Designing a minibinder for an MXAN-0049 immunity protein

This site poses a problem of mixed chemistry. Its loops set acidic side chains among hydrophobic ones and exposed backbone, while nearby strands carry arginines. A binder has to accommodate both charges and find partners for the polar groups it covers.

The target is an immunity MXAN-0049 domain-containing protein from Luteitalea pratensis, and the binder has 70 residues. All structures and effects here are computed predictions, so real binding may differ.

Target sequence: MYVAIRSNPFHERGIFEDPILPDGISLLEGAMVDWQPSGPLIFRSNCDKDHPPRPYMGGALPVWSETLLRTFRGLGIDNIQAFPATIVTEDAAVSWTNYFAINVIGLVDAADLSASTYTKIDTAASGVPRLRFTKLVIDLAKAADLPLFRLAHSPLTLVLQARLVDALRAIPMPGGWGMAFDELGT

Starting binder: KRHIRIRLENATVFENEEGIDILVSQGLFSFDKKSKEELKKGIPGTILPAIDQFNDEFLVEVKDGDLRII

Folding the sequences together gives this model.
């Protein structure tokens, strides 16, 4: 069983501005990059000192607290690159330095298109259609028991094994992890 | 009220007859045909419905150079 994982977009606090990355560097395409940033990646947010960032921040590009990163790695997730990140307030007067921008490795063709409902957005340079799902069903054989991956037809969709959700929920985290999970059909 | 904004200078835009999809770091936000026409006018203060890639509904305010999720 799988879920889609994200930072909850209905939270009042989030990252609204990602850093500009060098030409040819993408952390959204499921491919490892050979890149050493000269300093932390700076993400601007509408957080403040009374409403600090959650362990799971970001959208298309996940930004995880150090604690969340270590927790996922301890649960067996090993297909990620982590780049030091700093989340700042809008005026940059307050910052949080215990975060990482996460490149999740793997674009997996795991959608069961015949059982799913979707519209086409466009076609990626690779020739793979980019889809907007109104109902997403996972083909378990194509998912191949992978714990975490990006969906090839919707790379912004991060797919996580449901058993890891149960493991996360069993770990105390004051204030919660700041994630939302959408159950997926099979 | 949400205070998350979408900077249009950092957005990738996909436009077709049925509407407009805006890809930013926060996600993919879809606007229907009527909202697309209003977005093209760009009048600050306009409030438009949008949905994300998970079909959650949002109200979005047009601002100078960006959009704000309400």
């Amino acid at each position: 069983m799988y879920v889609a994982i994200r930072s909850n977009p209905f939270h009042e606090r989030g990252i609204f501005e990602d850093p500009i990355l060098p030409d040819g560097i993408s952390l959204l395409e499921g491919a490892m990059v050979d890149w050493q940033p000269s300093g932390p990646l700076i993400f601007r947010s509408n957080c403040d000192k009374d409403h600090p960032p959650r362990p799971y921040m970001g959208g298309a590009l996940p930004v995880w607290s150090e604690t969340l990163l270590r927790t996922f790695r301890g649960l067996g997730i090993d297909n990620i690159q982590a780049f030091p990140a700093t989340i700042v307030t809008e005026d940059a007067a307050v910052s949080w330095t215990n975060y990482f921008a996460i490149n999740v490795i793997g674009l997996v063709d795991a959608a069961d298109l015949s059982a799913s409902t979707y519209t086409k957005i466009d076609t990626a340079a690779s020739g793979v259609p980019r889809l907007r799902f109104t109902k997403l069903v996972i083909d378990l054989a194509k998912a191949a028991d992978l714990p975490l991956f990006r969906l090839a037809h919707s790379p912004l969709t991060l797919v996580l094994q449901a058993r890891l959700v149960d493991a996360l929920r069993a770990i105390p985290m004051p204030g919660g992890w700041g994630m939302a999970f959408d159950e997926l059909g099979t | 009220k949400r205070h998350i904004r979408i900077r249009l200078e950092n957005a990738t835009v996909f436009e077709n007859e049925e509407g407009i999809d805006i890809l930013v770091s926060q996600g993919l936000f879809s606007f229907d045909k009527k909202s697309k026409e209003e977005l093209k006018k760009g009048i600050p203060g306009t409030i438009l419905p949008a949905i994300d890639q998970f079909n959650d509904e949002f109200l979005v305010e047009v601002k100078d150079g960006d959009l704000r999720i309400i």

Initially, the binder's Arg7, Ser25 and Gln26 engage the target loop spanning Ile15 to Asp18. Binder Phe14 rests against target Ile121, while binder Asp52, Asn55 and Asp56 meet the region around target Arg6 and Arg132.

The first candidate combines K1M, V24S and Q26R, and is expected to help. Binder Gln26 hydrogen-bonds to the backbone of target Ile15 and Phe16. Arginine instead pairs with Asp18, hydrogen-bonds to the Leu61 backbone and lies against Ile15 and Gly58. Binder positions 1 and 24 only graze the target, before and after. No single mutation can take the credit, and all three carry forward in the best design so far.

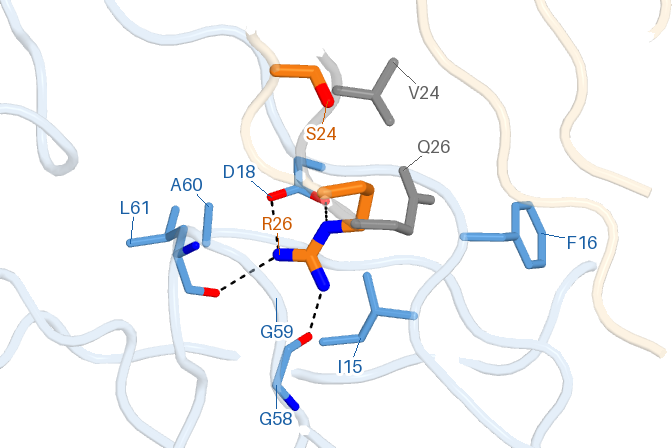
Q26R and V24S near target Ile15, Asp18 and Leu61, with old side chains gray, new ones orange and target residues blue. Here and below, any dashes link polar atoms that lie close in one sampled model; the text follows the consensus of the predictions, so the two can differ.

D21A is expected to hurt badly. The binder's Asp21, on its third strand, packs against target Ile121, whereas alanine makes no lasting contact. Binder Phe14 also loses its packing on target Arg130, suggesting that the aspartate supports the surrounding patch. Asp21 stays.

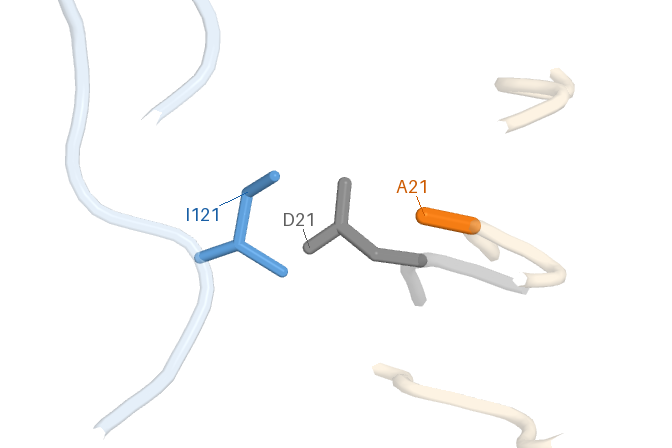
D21A beside target Ile121.

The next candidate, R7Q, is expected to hurt. On the binder's first strand, Arg7 forms a salt bridge with target Glu17. Glutamine hydrogen-bonds to Glu17 and the Asp18 backbone, but packing on target Ile121, Arg130 and Arg132 is lost elsewhere. A neutral donor seems a poor substitute for the charge, and arginine is retained.

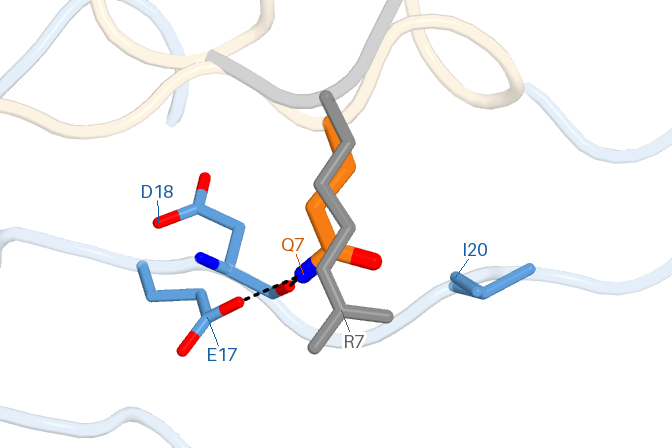
R7Q with target Glu17, Asp18 and Ile20.

Together, N10V, I51M and N55K are expected to hurt severely. In the best design so far, binder Asn10 lies against target Ile20, binder Ile51 against Arg132, and binder Asn55 hydrogen-bonds to Arg132 and the Phe133 backbone. The candidate has no reliable predicted placement. Lysine could be repelled by Arg132, but the causes cannot be separated, and all three mutations are dropped.

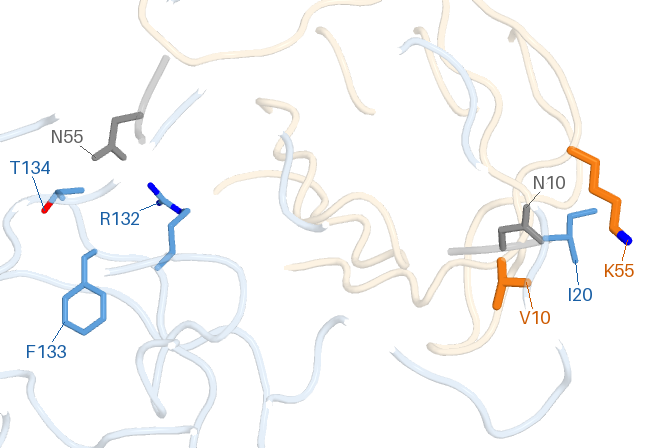
N55K and N10V laid onto the earlier pose, near target Ile20, Arg132, Phe133 and Thr134.

For D52E, the change is expected to hurt greatly. Binder Asp52, on the fifth strand, pairs with target Arg6 in the starting design but by now has no persistent partner. Adding just one methylene leaves the binder without a dependable pose. The contacts do not explain this, and aspartate remains.

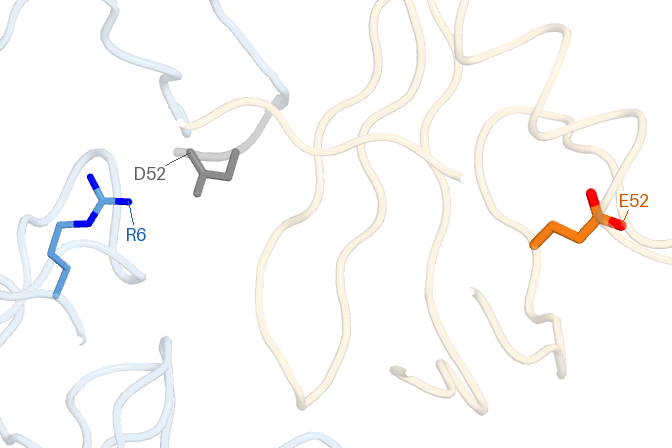
D52E laid onto the earlier pose, beside target Arg6.

S24F is expected to hurt. Binder Ser24, on the third strand, brushes target Leu28, Ala60 and Leu156. Phenylalanine merely brushes the first two, so its hydrophobic ring gains no real packing. The contacts say little more, and serine is kept.

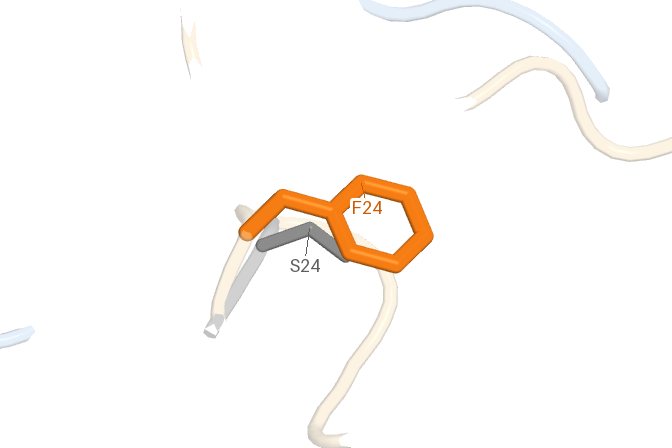
S24F, with no target residue close enough to draw.

A candidate carrying R7N, N10V and F54V is expected to hurt substantially. It alters the binder residues that pair with target Glu17, touch Ile20 and pack on Arg6, respectively, and it cannot be placed with confidence. Losing the charge at position 7 may contribute, as R7Q suggests, but no mutation is isolated here. None is adopted.

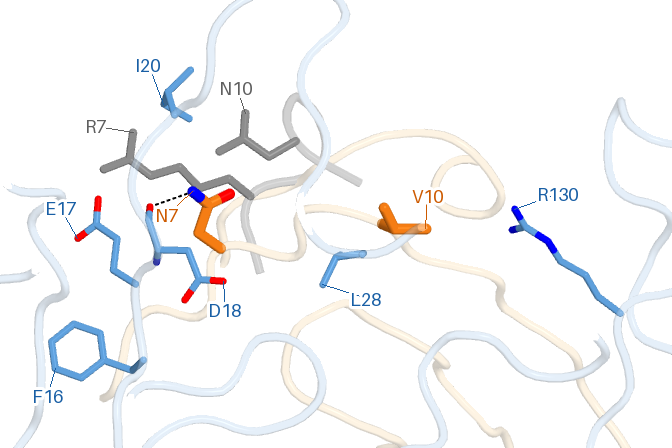
R7N and N10V with target residues including Glu17, Asp18 and Ile20.

R26Y is expected to make little difference. At this binder loop position, tyrosine gives up arginine's salt bridge to target Asp18 and its bond to Leu61. In exchange, it hydrogen-bonds to the Ile15 backbone, packs against Ile15, Gly58 and Gly59, and bonds backbone to backbone with Ala60. A large side chain that both packs and donates a hydrogen bond apparently suffices, charged or not. Arg26 stays.

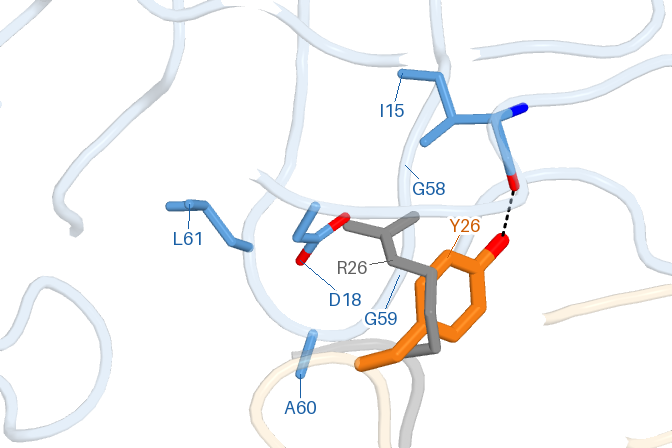
R26Y among target Ile15, Asp18, Gly58, Gly59, Ala60 and Leu61.

With D56K, the change is expected to be about neutral. Binder Asp56, on the sixth strand, forms a salt bridge with target Arg6, while lysine only skims Arg6 and Pro9. The bridge seems dispensable, perhaps because water competes for these charges and a flexible lysine can turn away. The best design so far is unchanged.

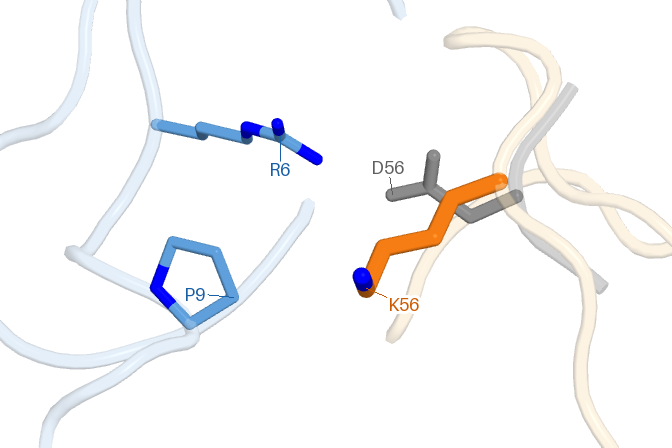
D56K near target Arg6 and Pro9.

G27E is expected to hurt considerably. Binder Gly27, on the fourth strand, lightly touches target Ala60 and Leu156, and glutamate makes similarly faint contact with Gly59 and Leu156. The charge finds no partner in these nonpolar surroundings, and the backbone may also need glycine's flexibility. Glycine remains.

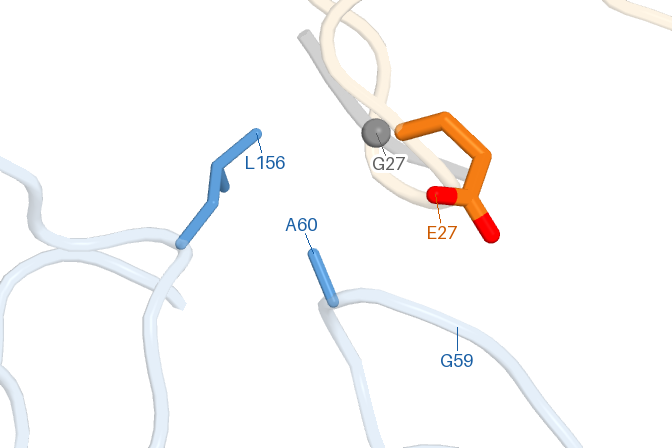
G27E near target Gly59, Ala60 and Leu156.

The mutation N55D is expected to hurt. Binder Asn55, on the sixth strand, hydrogen-bonds to target Arg132 and the Phe133 backbone while resting on Thr134. Aspartate trades all this for a salt bridge with Arg132. An amide can both donate and accept hydrogen bonds, whereas a carboxylate only accepts them, which may be why asparagine fits better. It is retained.

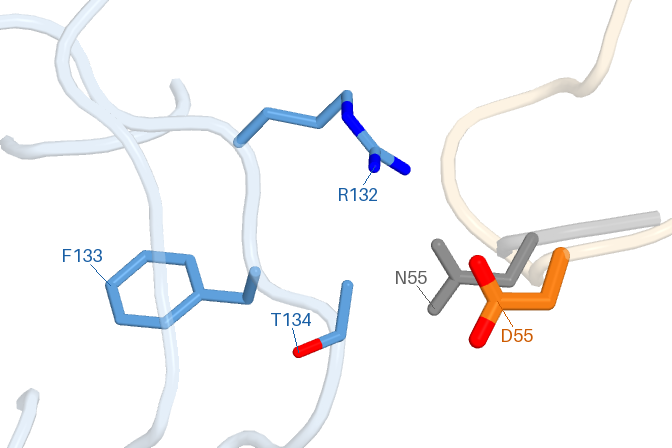
N55D with target Arg132, Phe133 and Thr134.

I4G is expected to help. On the binder's first strand, Ile4 grazes target Ile15 and Phe16, and glycine grazes only Phe16. Meanwhile, binder Met1 gains a backbone hydrogen bond with target His11. Removing the branched side chain may free the binder's N-terminus to settle against this loop. Gly4 joins the best design so far.

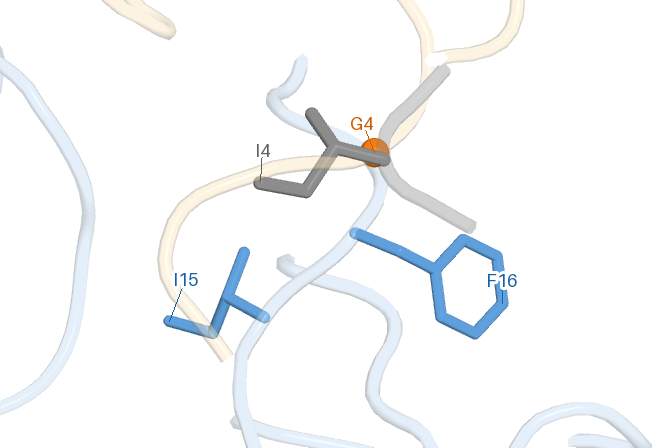
I4G beside target Ile15 and Phe16.

Combining R5K, L28Y and D52F is expected to hurt, and the pose shifts. Binder Arg5 engages target Glu17 and the Phe16 backbone, whereas lysine here packs on Phe16 and pairs with Glu90. Binder Tyr28 keeps leucine's contact with target Ile121 and adds Arg132 and Leu156. Binder Phe52 lies on target Pro9, where aspartate only grazed Arg132. However, contacts with target His11, Asp18 and Ile20 are lost, so the new packing may cost the established fit. The set is discarded.

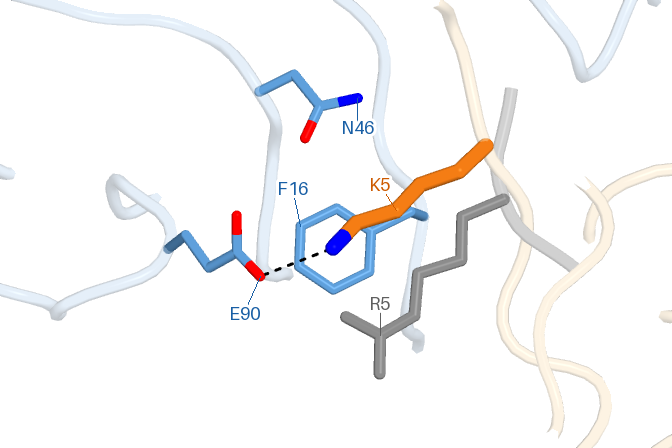
R5K with target Phe16, Asn46 and Glu90, the old binder laid onto the new pose.

S24D is expected to hurt sharply. Like binder Ser24, aspartate scarcely reaches target Ala60 and Leu156, and its charge has no partner. Contacts with target His11, Glu17 and Arg130 also diminish. Taken with S24F, this suggests a preference for something small and neutral, so serine stays.

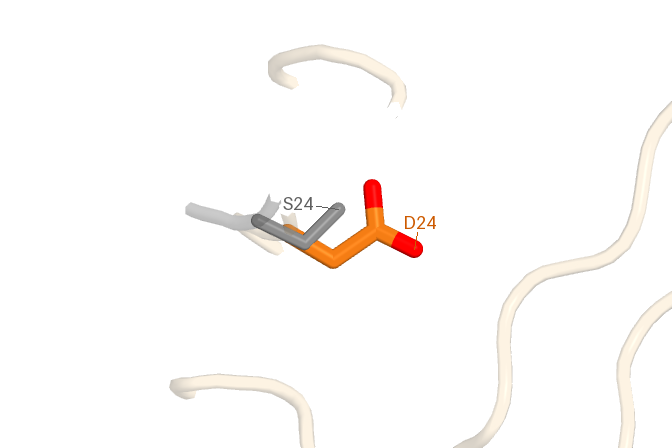
S24D, with no target residue near enough to show.

On its own, R5K is expected to help. Lysine preserves binder Arg5's backbone bond with target Phe16 and its salt bridge with Glu17, while shedding a close approach to the like-charged target Arg44. Binder Arg7, Asn10 and Asn16 also gain hydrogen bonds to the backbone of target Asp18, Leu21 and Ile121, respectively. Reduced repulsion may allow a better fit, and the mutation is kept. The earlier combination therefore probably suffered from L28Y, D52F or their interplay with lysine.

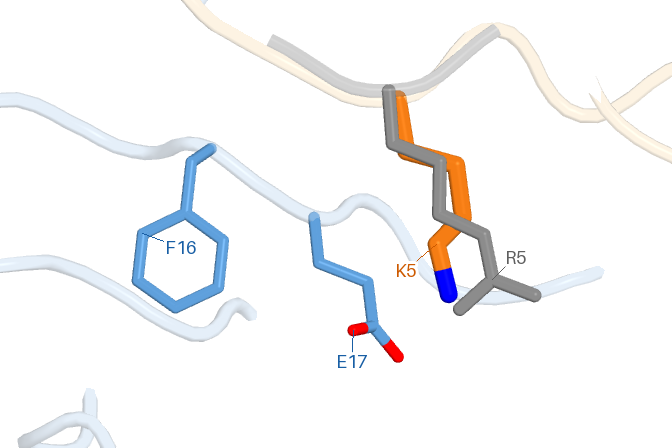
R5K beside target Phe16 and Glu17.

This candidate is the best overall. It carries K1M, I4G, R5K, V24S and Q26R, has a confidently predicted interface and is expected to be far better than the start.

Final binder: MRHGKIRLENATVFENEEGIDILSSRGLFSFDKKSKEELKKGIPGTILPAIDQFNDEFLVEVKDGDLRII

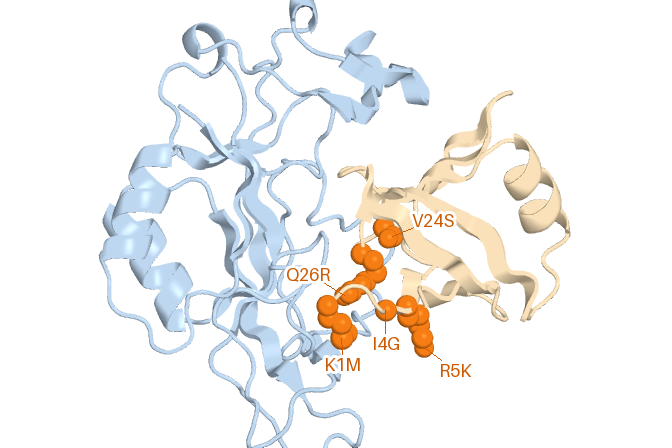
The final complex, with the target pale blue, the binder pale orange and changed side chains as orange spheres.

The predictions favor a binder that follows the target's long loop through backbone hydrogen bonds, with Lys5 and Arg7 facing target Glu17. Binder Ser25 engages target Asp18, Ala60 and Leu61, and position 26 suits either arginine or tyrosine. Glycine is favored at position 4, possibly because it helps Met1 reach the loop. Elsewhere, binder Phe14 and Asp21 pack on target Ile121, and binder Asn55 offers a neutral amide to Arg132 and the Phe133 backbone. Position 56 tolerates either charge.

The predictions disfavor bulk or negative charge at binder position 24, glutamate at 27 or 52, alanine at 21, aspartate at 55 and loss of the positive charge at 7. Across this mixed surface, they favor preserving backbone bonds and packing over simply adding a salt bridge or an aromatic ring.